# Side-chain replacements in a minibinder against a *Paenibacillus* NlpC hydrolase

The target is a cell wall-associated NlpC family hydrolase from *Paenibacillus*.

Target sequence: MNQVLGTPYLWGGTTKAGFDCSGFILYVLKKFNVDDLPRTSQSQAKVGTPVAKENLRSGDLVFFNTFGNGISHAGIYLGDDQFAHSSSSKGVSISKLSERYYKDRYVTARRVVDKESYLSMVN

Starting binder: QKKREKFFKRFFSRYVGKSEESQKLIKRFYKLFTKLLNGKQFFTFLLYFEVKYGGRPITPENFEEKMEETFERVLKQ

All structures and binding effects here are computed rather than measured, and may be mistaken.

## Trial 1: Lys40Arg/Phe43Lys

Does Lys40Arg/Phe43Lys help or hurt the starting binder?

Result: It greatly hurts predicted binding and is discarded. Binder Phe43, on helix 3, lies against target Phe32, Ser58, Gly59, Val113 and Met121, while binder Lys40 is peripheral. The variant cannot be placed reliably. A charge in that largely nonpolar site is the likelier cause, though neither replacement is isolated.

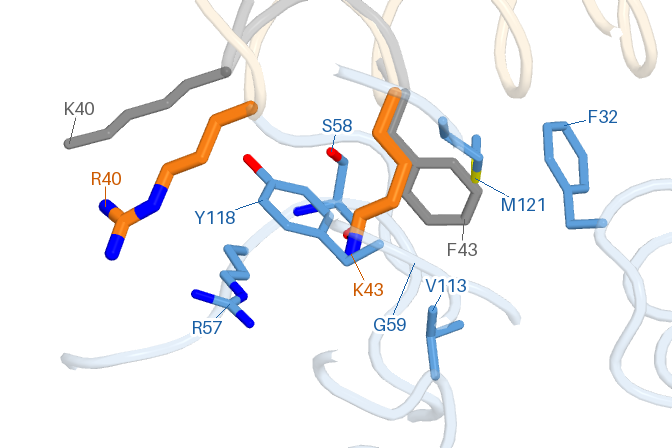
Lys40Arg/Phe43Lys (old side chains gray, new orange) with target Phe32, Tyr118 and Met121 (blue). Here and below, any dashes link polar atoms that lie close in one sampled model; the text counts only contacts that most of the models share.

## Trial 2: Gly55His

Would Gly55His be preferred over the starting binder?

Result: No; neither is predicted to bind better, so glycine stays. This loop position trades a backbone hydrogen bond to target Lys16 for bonds to Thr7 and contact with Val92, apparently an even exchange.

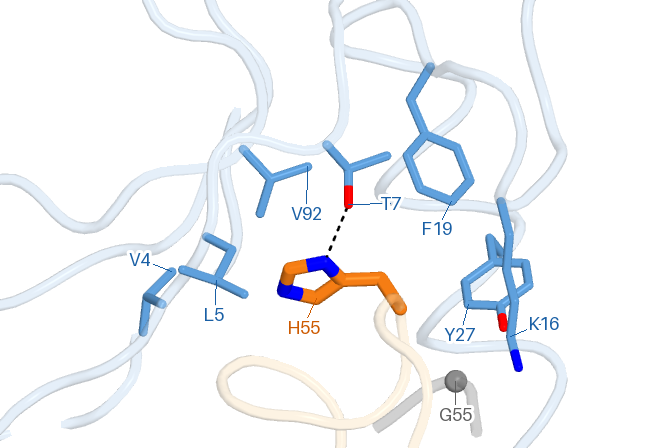
Gly55His with target Thr7, Lys16 and Val92.

## Trial 3: Arg14Gly

How does Arg14Gly compare with the starting binder?

Result: It probably matches it and is not kept. Glycine removes a positive charge on helix 1 near target Lys31 but makes no lasting contact, suggesting that any repulsion costs little.

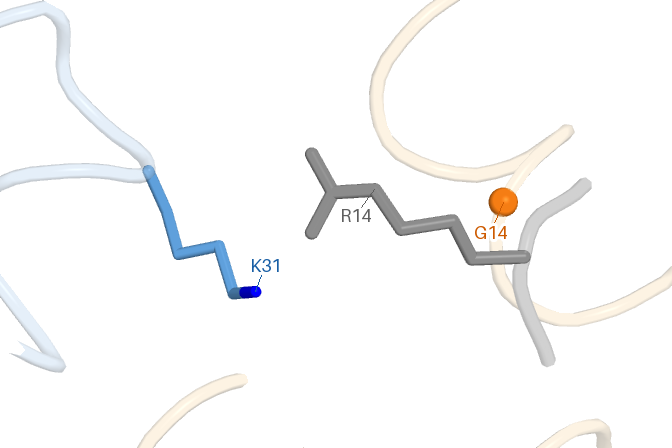
Arg14Gly with target Lys31.

## Trial 4: Tyr48Arg

Does Tyr48Arg raise, lower or preserve binding?

Result: It raises predicted binding and is carried forward. The helix 3 tyrosine only grazes target Leu78 and Ile94. Arginine rests on Leu78 and hydrogen-bonds to target Gln82 and the backbone of Leu78 and Gly79. Its long reach and multiple donors probably suit this cluster of acceptors.

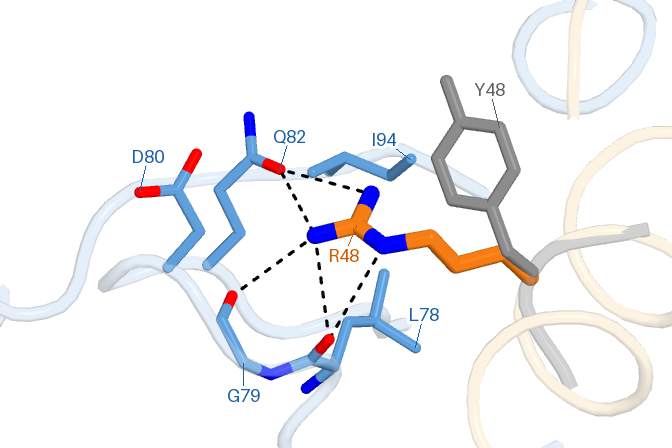
Tyr48Arg with target Leu78, Gly79 and Gln82.

## Trial 5: Lys40His

Is Lys40His deleterious to the best design so far?

Result: No, it is predicted to be neutral and is set aside. Lysine skims target Tyr118 and Val122. Histidine hydrogen-bonds to Tyr118 and meets target Arg57, without evident benefit.

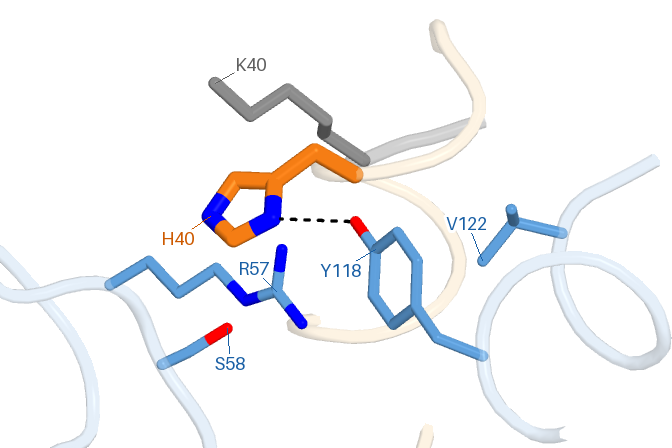
Lys40His with target Arg57 and Tyr118.

## Trial 6: Arg48Leu/Glu69Asp

Does Arg48Leu/Glu69Asp help or hurt?

Result: It hurts modelled binding and is dropped. Leucine still touches target Leu78 but cannot supply arginine's hydrogen bonds. Binder position 69 has no stable target contact in either form, so those lost bonds are the likelier explanation.

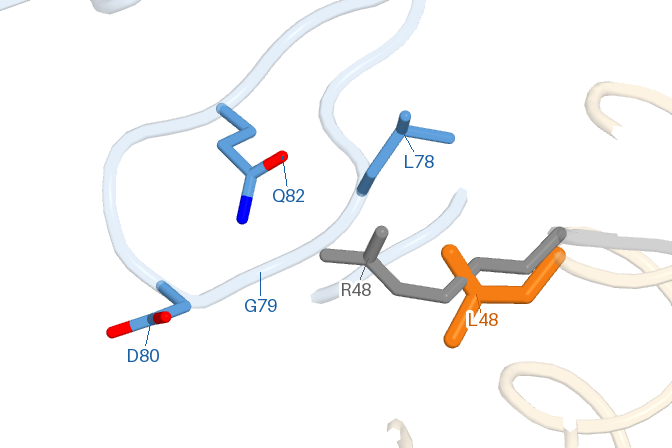
Arg48Leu with target Leu78, Gly79 and Gln82.

## Trial 7: Gly39Phe/Gln77Arg

Would Gly39Phe/Gln77Arg be preferred for engaging the target?

Result: No, the best design so far is predicted to bind better and stays. Phenylalanine adds packing against target Tyr118 and Val122. Arginine keeps glutamine's contact with target Asp80 and forms a salt bridge there, while binder Arg73 loses its own. These contacts do not clearly explain the decline.

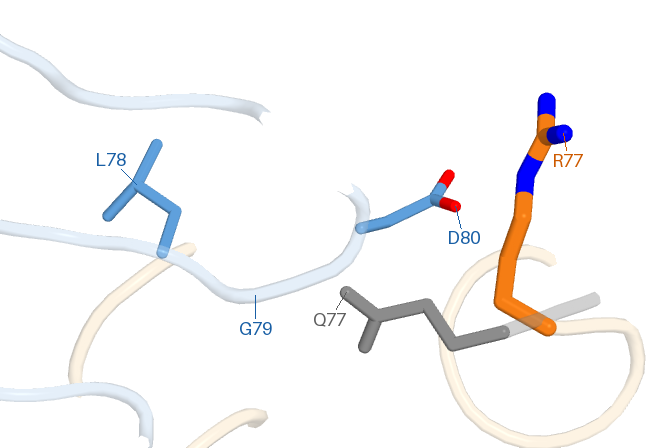
Gln77Arg with target Asp80.

## Trial 8: Gly39Trp

How does Gly39Trp compare with the best design so far?

Result: It probably performs alike and is not adopted. Glycine hardly reaches target Val122, whereas tryptophan spans Arg57, Asp114, Lys115 and Tyr118. Contacts lost elsewhere with target Phe32 and Met121 may offset that gain.

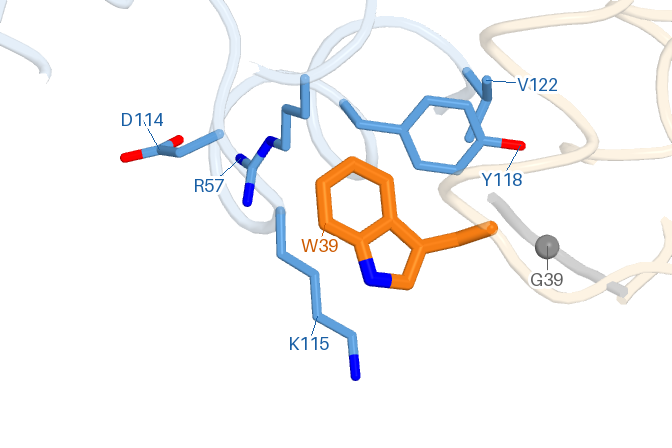
Gly39Trp with target Arg57, Asp114, Lys115 and Tyr118.

## Trial 9: Glu50Asp/Glu65His

Does Glu50Asp/Glu65His raise, lower or preserve binding?

Result: It preserves computed binding and is left out. Aspartate retains glutamate's salt bridge to target Lys31 and contact with Phe32, so the shorter acid seems sufficient. Binder position 65 stays off the interface.

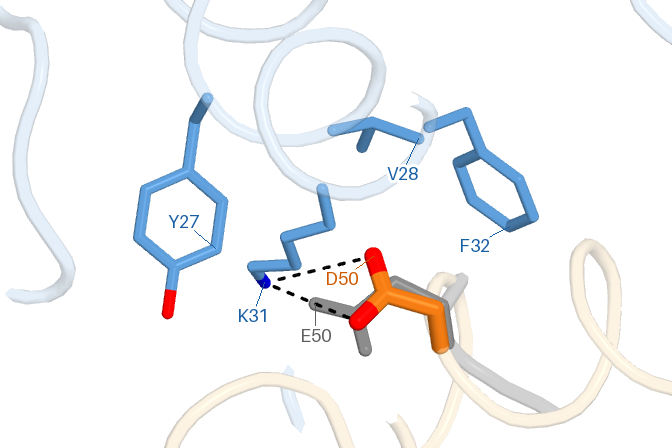
Glu50Asp with target Lys31 and Phe32.

## Trial 10: Gln1Met/Arg73Glu

Is Gln1Met/Arg73Glu deleterious to binding?

Result: No, the prediction is neutral, and the design stays unchanged. Binder position 1 loses a hydrogen bond to the backbone of target Asn123. Position 73 loses its salt bridge to target Asp80 and hydrogen bond to Gln82. These links appear dispensable, perhaps because water replaces them.

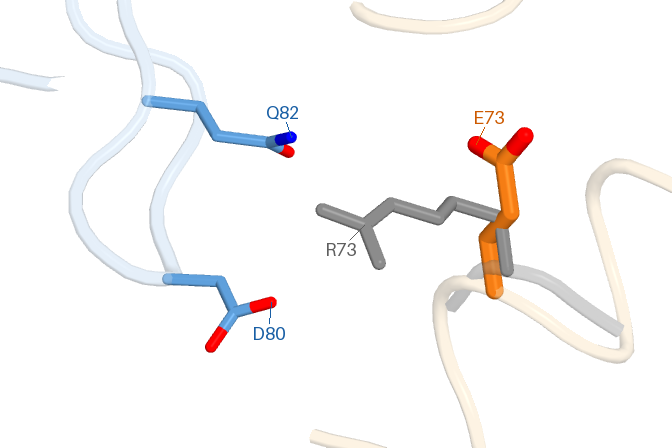
Arg73Glu with target Asp80 and Gln82.

## Trial 11: Leu46Ile/Arg48Glu

Does Leu46Ile/Arg48Glu help or hurt?

Result: It severely hurts predicted binding and is rejected. No dependable bound arrangement emerges. Glutamate cannot donate arginine's hydrogen bonds and may be repelled by target Asp80, while isoleucine may disturb leucine's fit against target Phe32. Either could contribute.

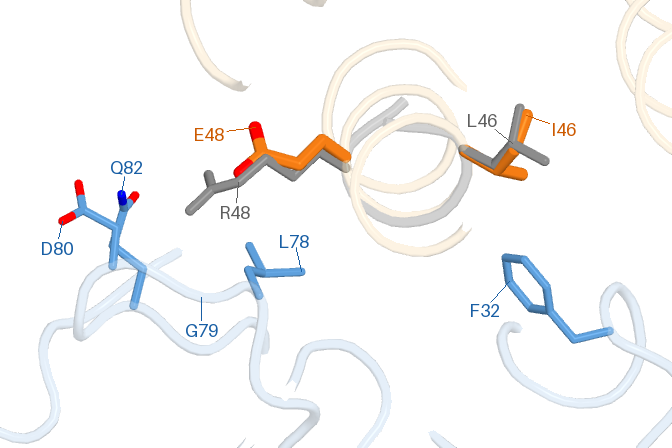
Leu46Ile/Arg48Glu with target Phe32, Leu78 and Asp80.

## Trial 12: Gly39Ser/Lys40His

Would Gly39Ser/Lys40His be preferred over the best design so far?

Result: Yes, it is predicted to bind far better, and both replacements are kept. The old residues only brush the target. Serine nestles against target Val122 and hydrogen-bonds to its backbone and to Asn123, while histidine contacts and hydrogen-bonds to target Tyr118. Since Lys40His alone is neutral, serine seems decisive, alone or with histidine, perhaps by securing the target's C-terminal end.

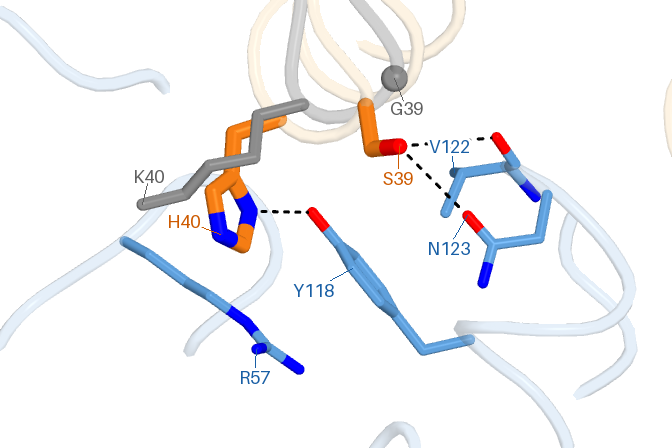
Gly39Ser/Lys40His with target Tyr118, Val122 and Asn123.

## Trial 13: Arg4Val/Phe7Val

How does Arg4Val/Phe7Val compare with the best design so far?

Result: It probably performs far worse and is discarded. Binder position 4 loses its backbone-directed hydrogen bond to target Val122 and its packing against Val122 and Asn123. Position 7 keeps target Met121 but no longer reaches Phe32. The valines may be too short to anchor helix 1, though their effects cannot be separated.

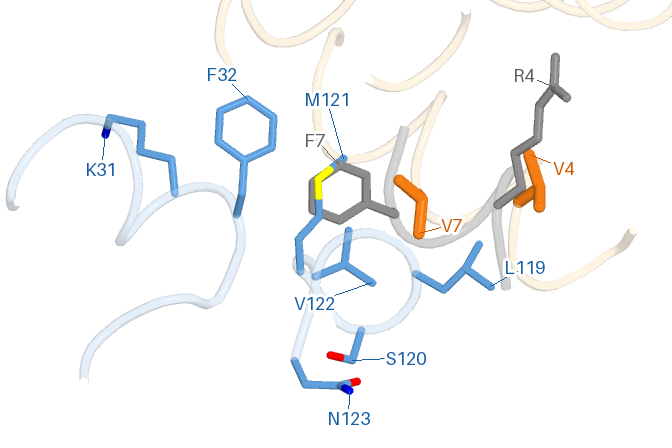
Arg4Val/Phe7Val with target Phe32, Met121, Val122 and Asn123.

## Trial 14: Lys3Asn/Gly54Ile

Does Lys3Asn/Gly54Ile raise, lower or preserve binding?

Result: It raises expected binding, and both replacements go forward. Where glycine makes only glancing contact, isoleucine lies against target Phe19 and Tyr27, aromatic partners suited to a nonpolar side chain. Asparagine keeps lysine's contact with target Ser120 and adds a backbone-to-backbone hydrogen bond with Asn123. Either or both may account for the gain.

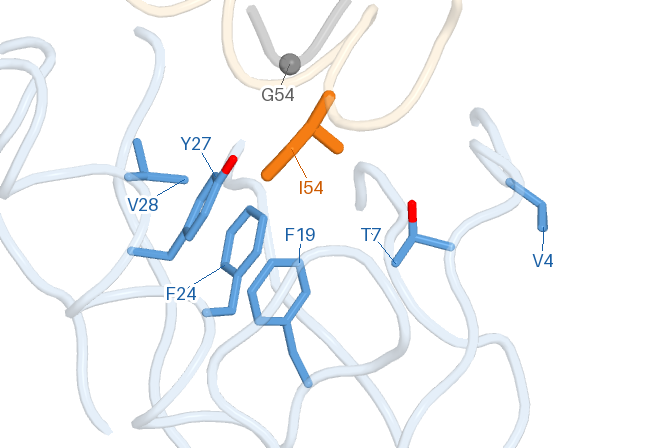
Gly54Ile with target Phe19 and Tyr27.

## Trial 15: Arg14Tyr/Arg56Lys

Is Arg14Tyr/Arg56Lys deleterious to binding?

Result: No, it is modelled as neutral and is not retained. Tyrosine gives up a hydrogen bond and most contact with target Lys31. Lysine maintains arginine's bond to the backbone of target Leu5, suggesting that either donor serves.

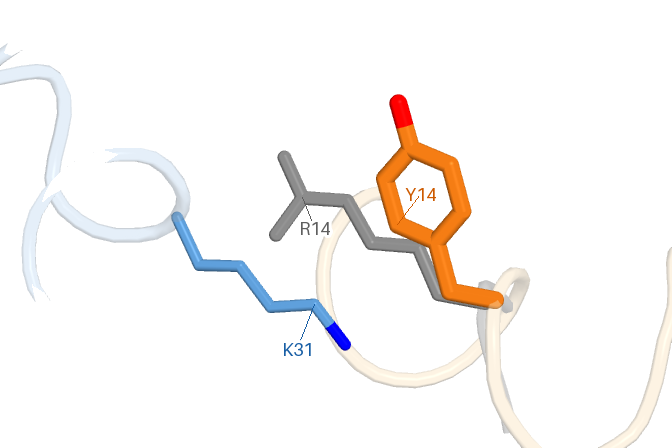
Arg14Tyr with target Lys31.

## Trial 16: Arg4Gln/Phe43Arg

Does Arg4Gln/Phe43Arg help or hurt?

Result: It hurts predicted binding and is dropped. Glutamine touches target Leu119 but loses the hydrogen bonds to Val122 and Asn123. Binder Arg43 hydrogen-bonds to target Ser58, yet forfeits packing with Phe32, Met121 and Val122 and approaches the target's positive Arg57. Both changes plausibly cost something.

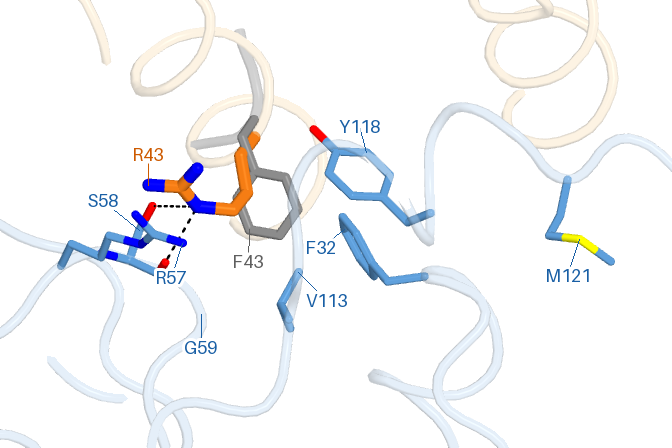
Phe43Arg with target Phe32, Arg57 and Ser58.

## Trial 17: Phe29Leu/Lys52Tyr

Would Phe29Leu/Lys52Tyr be preferred over the best design so far?

Result: No; predicted binding is similar, so the pair is left out. Lysine grazes target Gln3 and Leu5, whereas tyrosine rests on Ile94, and binder position 29 makes no persistent target contact. The new packing brings no apparent net gain.

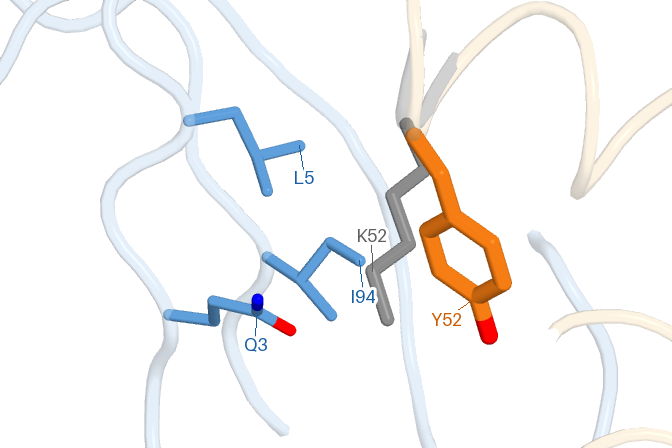
Lys52Tyr with target Gln3, Leu5 and Ile94.

## Trial 18: Ser39Ile/Thr44Lys

How does Ser39Ile/Thr44Lys compare with the best design so far?

Result: It probably falls far short and is rejected. Isoleucine adds contact with target Tyr118, while lysine swaps threonine's hydrogen bond to target Ser58 for a salt bridge with Asp80. Binder Arg4 also loses its bonds to target Val122 and Asn123. The lost hydrogen bonds may outweigh the additions, but neither replacement can be singled out.

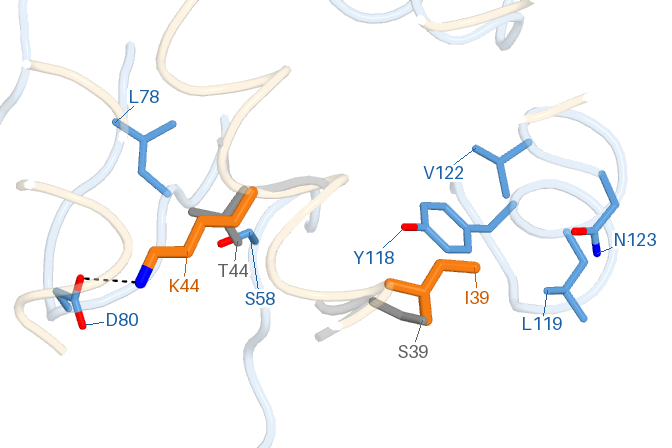
Ser39Ile/Thr44Lys with target Ser58, Asp80, Tyr118 and Val122.

## The final design

The overall best comes from trial 14. It carries Lys3Asn/Gly39Ser/Lys40His/Tyr48Arg/Gly54Ile and is predicted to bind far better than the start.

Final binder: QKNREKFFKRFFSRYVGKSEESQKLIKRFYKLFTKLLNSHQFFTFLLRFEVKYIGRPITPENFEEKMEETFERVLKQ

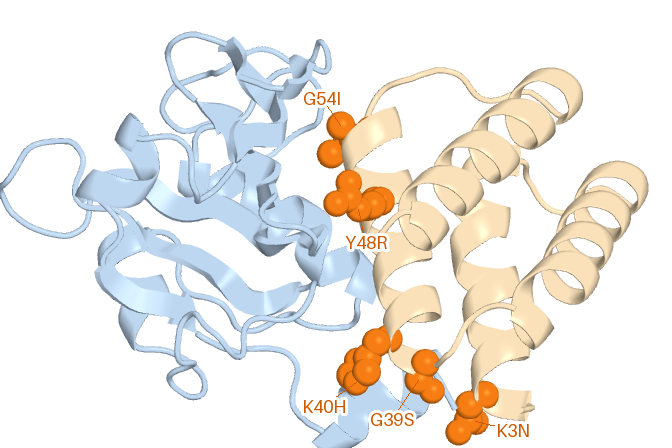
The final complex, with the target pale blue, the binder pale orange and the changed side chains as orange spheres.

## What this target wants

The predictions favor a nonpolar core centered on helix 3. Binder Phe43, Leu46 and Leu47, joined by Phe7 and Phe11 from helix 1, gather around target Phe32. Binder Val51 and Ile54 extend the packing to target Phe24, Phe19 and Tyr27, although Ile54's benefit is seen only together with Asn3.

Around that core, they favor well-placed hydrogen bonds. The clearest case is a long donor, arginine, at binder position 48. A small polar serine at 39, paired with histidine at 40, suits the target's C-terminal end. Binder Arg4 and Thr44 also look worth keeping, on the evidence of paired replacements. Positions 14, 52, 55 and 73 appear tolerant, and either acid serves at 50.

The predictions argue against a positive charge at binder position 43, leucine or glutamate at 48, and shortening both 4 and 7 to valine. Bulky nonpolar residues at 39 bring no gain in any variant tried, and neither variant with a new salt bridge to target Asp80 improves the design.